Client: The target is a hydrogenase maturation protease from Actinomadura: MTRSHPAARSGTVLVAGIGNVFNGDGGFGVEVARRLRRRPLPEGVDVTDFGIRSTDLMYALGADYRTVVLVEAAARGLVPGTVSLVEPVGGLGEAGHPLDPVRLAREDGRVPARTLLVACEPAERAAHPPWEMTLSRPVAAAVAEAVRLVEMLVARETGRLLAGTPA

The starting design is a 66-residue minibinder: DVLLEYEFIFDNLKEIALGDEPGTFTFRYEAEEDDRLVKVTNTIKVYREGDYIIFDINPTYEYLDD

This is the structural model for those sequences.
Amino acid sequence: MTRSHPAARSGTVLVAGIGNVFNGDGGFGVEVARRLRRRPLPEGVDVTDFGIRSTDLMYALGADYRTVVLVEAAARGLVPGTVSLVEPVGGLGEAGHPLDPVRLAREDGRVPARTLLVACEPAERAAHPPWEMTLSRPVAAAVAEAVRLVEMLVARETGRLLAGTPA
Amino acid sequence: DVLLEYEFIFDNLKEIALGDEPGTFTFRYEAEEDDRLVKVTNTIKVYREGDYIIFDINPTYEYLDD
């Protein structure tokens, strides 16, 4: 007896938190997702903490979301705590770019029409013991900014500001 | 167009300043983090790489409860 297979239901926008919470700043994306779950969000926005579960993420990327916002730590040589938004000019964006949000899913052929990346520059790990579960100070401070940025993005992507529809 | 979207979403966004480099700007606001008042200054650099537009946002923080 199963109730786990409804018709192809998905929200319009997915926010996917990614990273290893046992690797210090690698937990950035998961922490952003956790905070967003406690906040009011527009109808049709799903927020999922994928952690390191790449198979589950690949399945979600193949669903019918209009937009996916991936949230993760990514080292780019910037000042630690820098939050970056990577937005395609049109469509899916260029394959092969180091920040291509769907680089893992492209070979399977079913990727979202639009994928955004919110990344945070991690601090160097030399200051943390192995299996560190806390964020560095600059990355921890950046979580609030990333949450606000993702809230802006999902509001834009759902179109609620243009429609004047009550939230 | 991106500046307008940032301006609309952030409360109390009254100060947007152009930076010294092309594609840079700054905006400031106050917030409460972990029961402490903070002034947040975001320096934003916007540029294009191939088919992507990238916004690098570097916040700095001043705690106001000292």
């Amino acid at each position: 007896m199963t109730r786990s297979h409804p018709a192809a239901r998905s929200g319009t926008v997915l926010v996917a938190g990614i990273g290893n919470v046992f690797n210090g700043d690698g937990g950035f994306g998961v922490e952003v997702a956790r905070r967003l779950r406690r906040r009011p969000l527009p109808e049709g926005v799903d927020v999922t903490d994928f952690g390191i579960r790449s198979t589950d993420l690949m399945y979600a990327l193949g669903a019918d979301y209009r937009t996916v916002v991936l949230v993760e730590a990514a080292a780019r040589g910037l000042v630690p705590g820098t939050v970056s938004l990577v937005e395609p000019v049109g469509g899916l964006g260029e394959a092969g770019h180091p920040l291509d949000p769907v680089r893992l899913a492209r070979e399977d052929g079913r990727v979202p029409a639009r994928t955004l990346l919110v990344a945070c520059e991690p601090a160097e790990r030399a200051a943390h013991p192995p299996w560190e579960m806390t964020l560095s100070r600059p990355v921890a401070a950046a979580v609030a900014e990333a949450v606000r940025l993702v809230e802006m993005l999902v509001a834009r992507e759902t179109g609620r500001l243009l429609a004047g529809t009550p939230a | 167009d991106v500046l307008l979207e940032y301006e609309f979403i952030f409360d109390n966004l009254k100060e947007i300043a152009l930076g010294d480099e092309p594609g840079t700007f700054t905006f400031r606001y106050e917030a409460e983090e972990d029961d402490r008042l903070v002034k947040v200054t975001n320096t934003i650099k916007v540029y294009r790489e191939g088919d992507y537009i990238i916004f690098d946002i570097n916040p700095t923080y001043e705690y106001l409860d000292d």

Where does it sit?

Consultant: The binder's third strand pairs, backbone to backbone, with the target's stretch from V83 to V89. Its first helix lies against the target helix carrying E145, R148 and M152. Every structure and binding effect here is computed by a model, with nothing measured.

Client: The first design changes L to N at position 37, in the binder's second strand, where the leucine has no steady target contact. Should it be considered a gain-of-binding variant?

Consultant: No, the predicted effect is neutral. The asparagine also stays clear of the target. The starting design remains the reference, the best so far, on which the next edit is made.

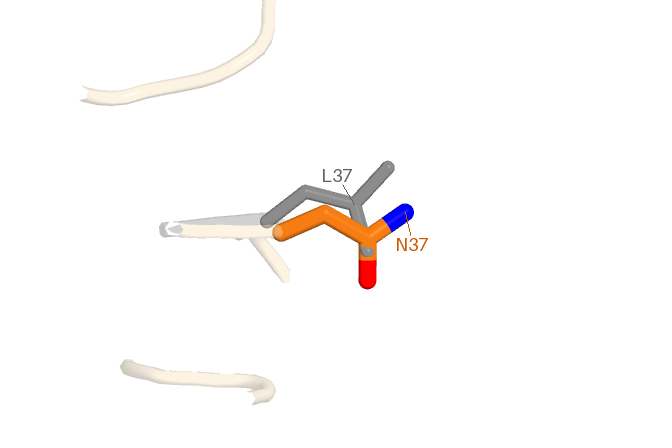
L to N at position 37, overlaid with the old side chain gray and the new orange; target residues, blue in close-ups, are too distant to appear. In every panel, a dashed line is a polar contact in that particular model; some don't hold up in repeat predictions, and the text doesn't count them.

Client: Next come G to Y at position 50, a loop residue grazing target E94, and Y to G at position 61, which rests on target A141 and hydrogen-bonds to its backbone. Does the binder stick better?

Consultant: No, modelled binding stays roughly where it was. Y50 meets target H97, while G61 loses contact and hydrogen bonds to target E145 and E94 disappear elsewhere. Gains and losses may cancel. Neither edit is kept.

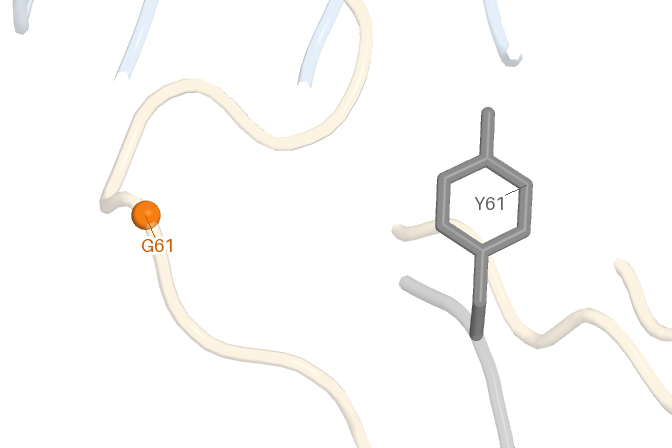
Y to G at position 61, overlaid, with no target residue near enough to draw.

Client: Could E to K at position 15, a first-helix residue without steady target contact, weaken the interaction?

Consultant: Unlikely; it is predicted to strengthen it greatly, and this becomes the reference. K15 has no steady contact either, so its own contacts cannot explain the gain. Elsewhere, binder L3 now meets target E151 and M152, and binder Y6 hydrogen-bonds to target E145. Binder E5 and I9 let go of target R156 and M152, respectively, suggesting that the helix settles differently.

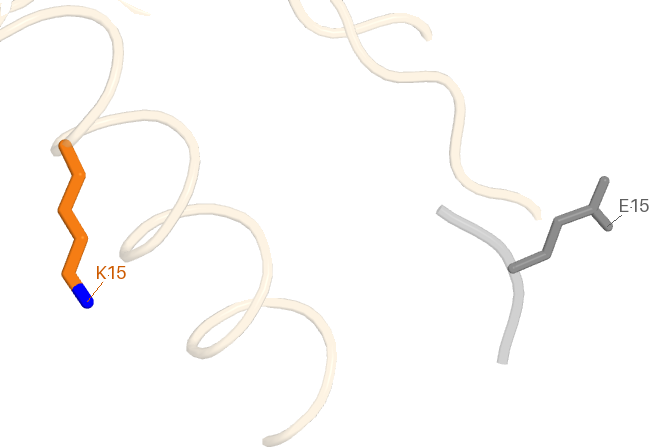
E to K at position 15, overlaid, with no target residue in range.

Client: Take L to I at position 3, against target E151 and M152, with N to T at position 58, a third-strand residue hydrogen-bonded to target T82. Is that a gain?

Consultant: No, predicted binding is about level, so neither is kept. Both replacements preserve those contacts. T58 adds target V79, perhaps offset by binder I57 losing its packing against target V83.

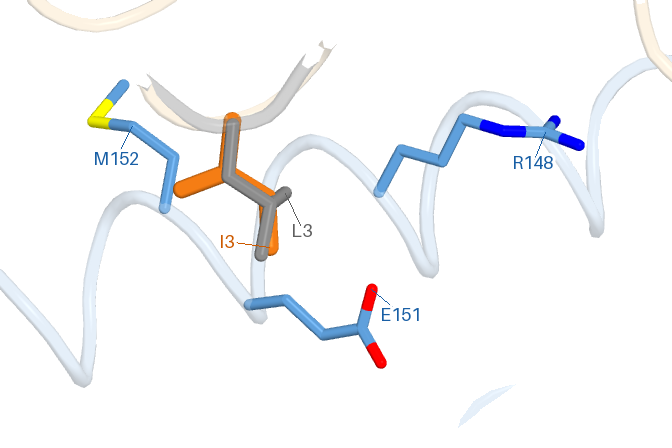
L to I at position 3, with target R148, E151 and M152.

Client: Binder Y6, in the first helix, hydrogen-bonds to target E145 and touches L149 and M152. Does Y to M at position 6 improve binding?

Consultant: Yes, predicted binding improves, and the edit joins the reference. M6 gives up the hydrogen bond but lies against target R148, L149 and M152, while binder E7 reaches target R156. A flexible, nonpolar side chain probably fits this largely greasy patch better.

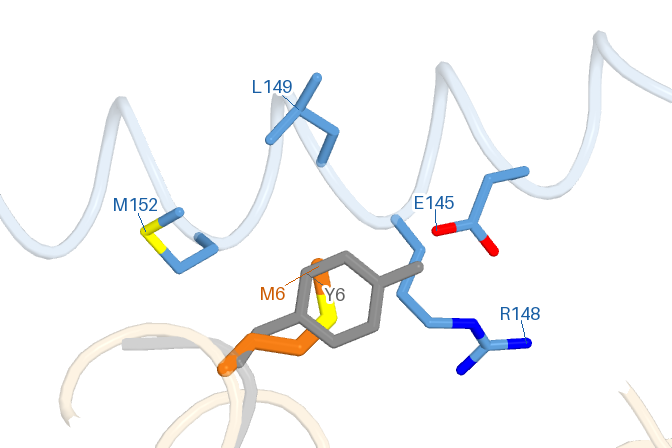
Y to M at position 6, with target E145, R148, L149 and M152.

Client: Binder L3 now touches target R148, E151 and M152. Could L to I at position 3, alone, weaken binding?

Consultant: Unlikely; binding is expected to stay similar. Isoleucine reaches the same residues, so the different branching seems unimportant. The reference stands.

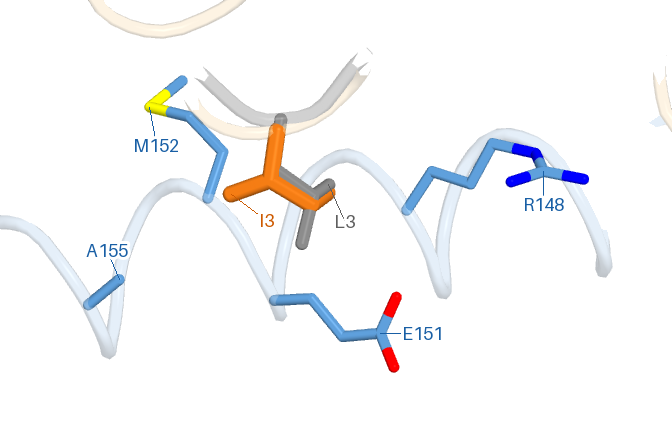
L to I at position 3, with target R148, E151, M152 and A155.

Client: Another design has Y to F at position 29 and N to Q at position 58. Y29, in the first strand, hydrogen-bonds to target E145 and R148 and leans on R148; N58 only brushes target T82. Does it gain binding?

Consultant: Yes, it gains in the prediction, and both edits enter the reference. F29 stays against R148 without the hydrogen bonds, and Q58 reaches target V79. Binder E33 also comes near the like-charged target E145. The hydroxyl appears dispensable and the longer glutamine may help, but neither edit can be credited alone.

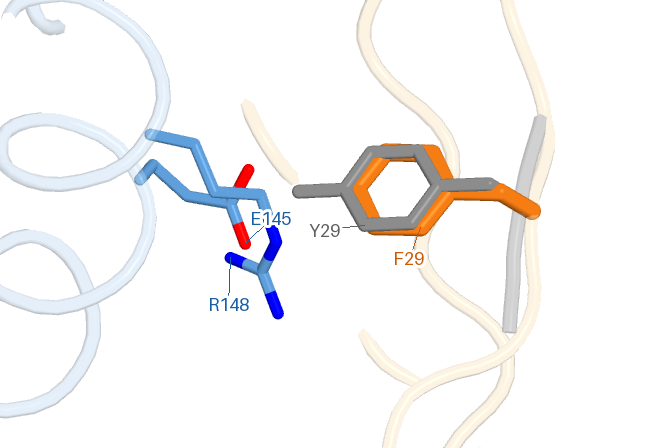
Y to F at position 29, with target E145 and R148.

Client: In this reference, binder L3 touches target R148 and E151. Does L to I at position 3 make it stick better now?

Consultant: No, computed binding hardly moves. I3 adds target M152, while binder Y52 loses a hydrogen bond to the backbone of target L92. The two side chains again look interchangeable, and leucine stays.

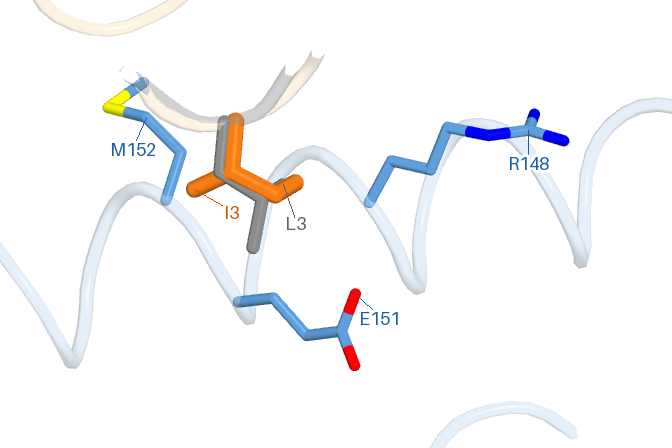
L to I at position 3, beside target R148, E151 and M152.

Client: Binder I57, in the third strand, pairs with the backbone of target V83 and nestles against V83 and L149. Could I to K at position 57 weaken the interaction?

Consultant: Yes, the predicted loss is large, so I57 stays. Lysine keeps the backbone bond and forms a salt bridge with target E145, but the nonpolar packing goes. Binder M6 and F29 also lose contacts with the target helix. A charge pair apparently cannot replace a hydrophobic side chain here.

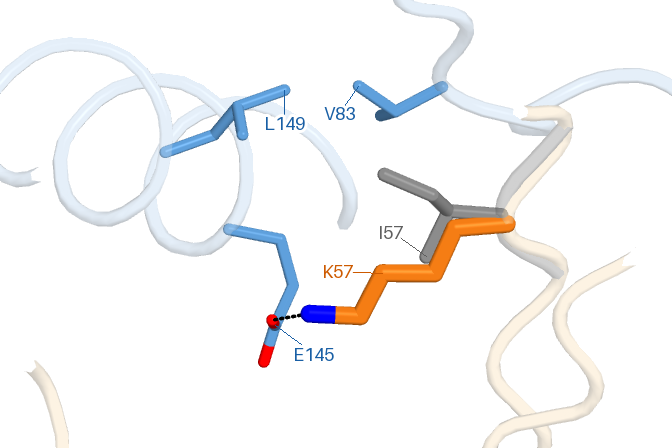
I to K at position 57, with target V83, E145 and L149.

Client: Is G to K at position 19, a first-helix residue with no lasting target contact, a gain-of-binding edit?

Consultant: No, it is modelled as neutral and is not kept. The lysine does not engage the target either, which probably explains that.

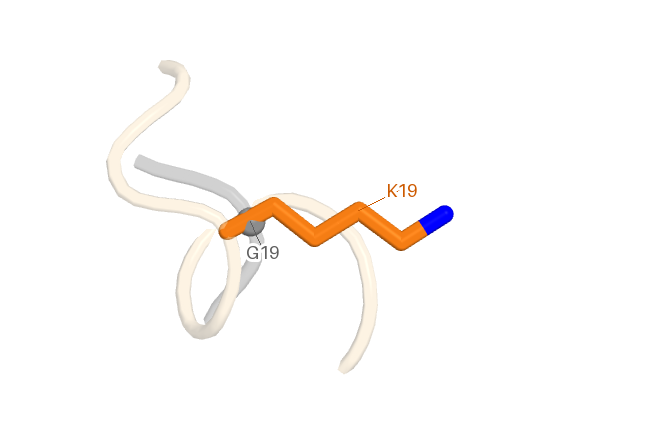
G to K at position 19, with no target residue close enough to show.

Client: Binder I53, in the third strand, pairs with the backbone of target E87 and touches V89. Does I to T at position 53 help?

Consultant: No, it makes predicted binding worse and is dropped. The backbone bond survives, but the V89 contact is lost, even as binder E49 settles against target H97. Threonine is probably too small and polar to cover the valine.

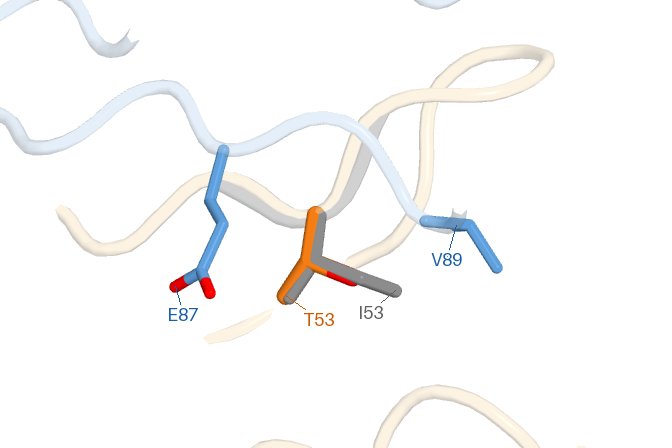
I to T at position 53, with target E87 and V89.

Client: Could L to R at position 3, where leucine meets target R148 and E151, weaken binding?

Consultant: Unlikely; the prediction stays similar, and the reference is unchanged. Arginine lies against target M152 and A155 instead, suggesting a tolerant position.

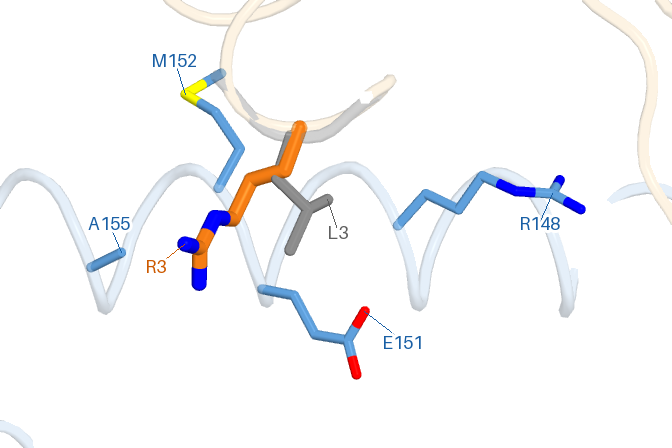
L to R at position 3, with target R148, E151, M152 and A155.

Client: Consider I to R at position 53, beside target E87 and V89, with Q to I at position 58, against target V79. Should that count as a gain?

Consultant: No, predicted binding falls sharply, and both are discarded. R53 keeps the backbone bond and adds a salt bridge with E87, but leaves V89, as does binder L18. I58 touches target T82 instead of V79. Losing nonpolar cover on V89 would fit the threonine result, though either edit could contribute.

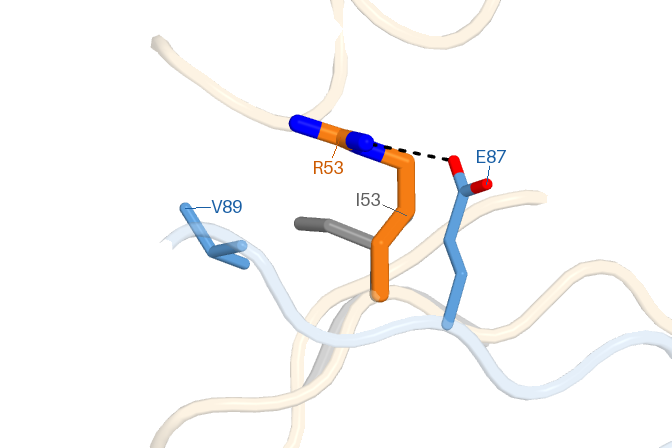
I to R at position 53, with target E87 and V89.

Client: Binder R48, in the second strand, only grazes target V89. Does R to F at position 48 tighten binding?

Consultant: No, modelled binding worsens, so R48 stays. Phenylalanine does reach V89, but binder L18 and I53 both lose it. The ring may displace better-fitting neighbours.

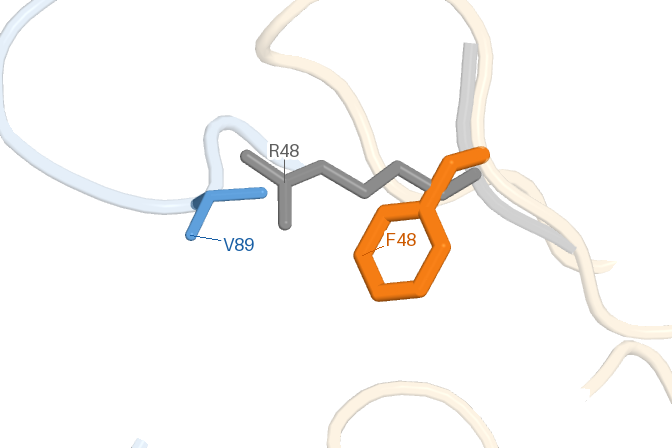
R to F at position 48, with target V89.

Client: Binder V40, also in the second strand, just brushes target E145. Could V to M at position 40 weaken the interaction?

Consultant: Yes, it is predicted to weaken it greatly, and is not kept. Methionine presses against E145, binder N42 loses its hydrogen bond to that residue, and binder L3 leaves target R148. The longer side chain probably crowds a polar spot.

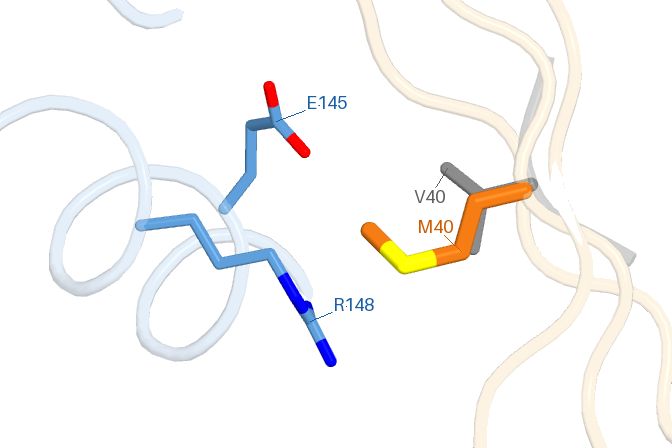
V to M at position 40, with target E145 and R148.

Client: Is D to Q at position 11, a first-helix residue in faint contact with target R156, a gain?

Consultant: No, the computed effect is neutral, and the reference holds. Q11 has no steady contact, and binder Y52 loses its bond to the backbone of target L92. Neither contact seems to matter much.

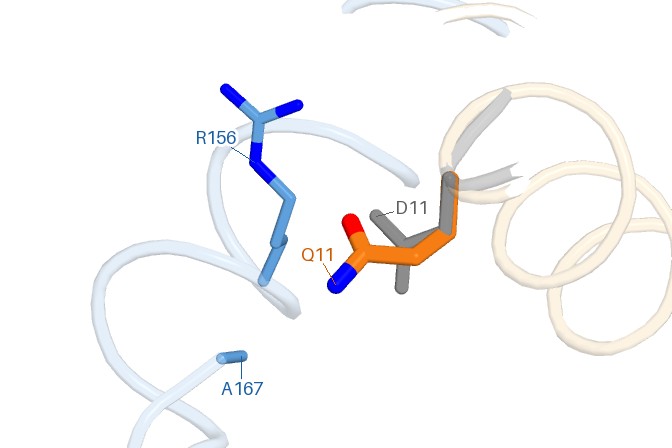
D to Q at position 11, with target R156 and A167.

Client: Which design is best overall?

Consultant: The one combining E to K at position 15, Y to M at position 6, Y to F at position 29 and N to Q at position 58. It is predicted to bind far better than the start, with a confidently modelled interface: DVLLEMEFIFDNLKKIALGDEPGTFTFRFEAEEDDRLVKVTNTIKVYREGDYIIFDIQPTYEYLDD

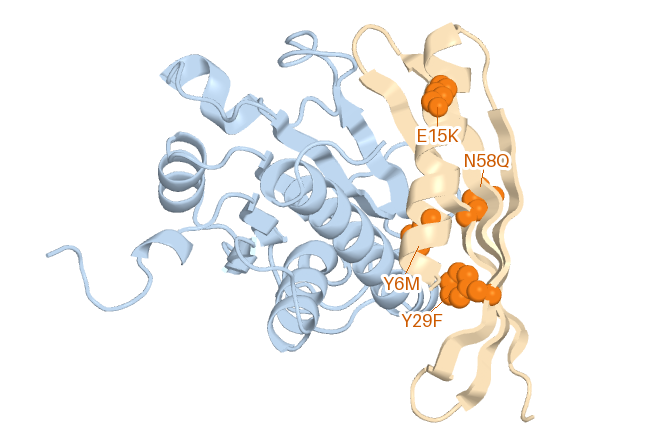
The final complex, with the target pale blue, the binder pale orange and side chains that differ from the start as orange spheres.

Client: What does this target want from a binder?

Consultant: The predictions favor a strand paired along target V83 to V89, with nonpolar side chains at binder I53, F55 and I57 covering target V89, L85, V83 and L149. Binder Y52 sits among target residues from V86 to P101, and binder D56 forms a salt bridge with target R76, though no edit tests these two or F55.

Against the target helix, they favor flexible, nonpolar M6 and a compact residue at position 40, leaving binder N42 free to bond to target E145. Binder F29 and Q58 are supported as a pair, K15 helps without steady contact, and position 3 accepts leucine, isoleucine or arginine. They disfavor added bulk at position 40, phenylalanine at 48, and polar or charged replacements at 53 and 57, even when a salt bridge forms.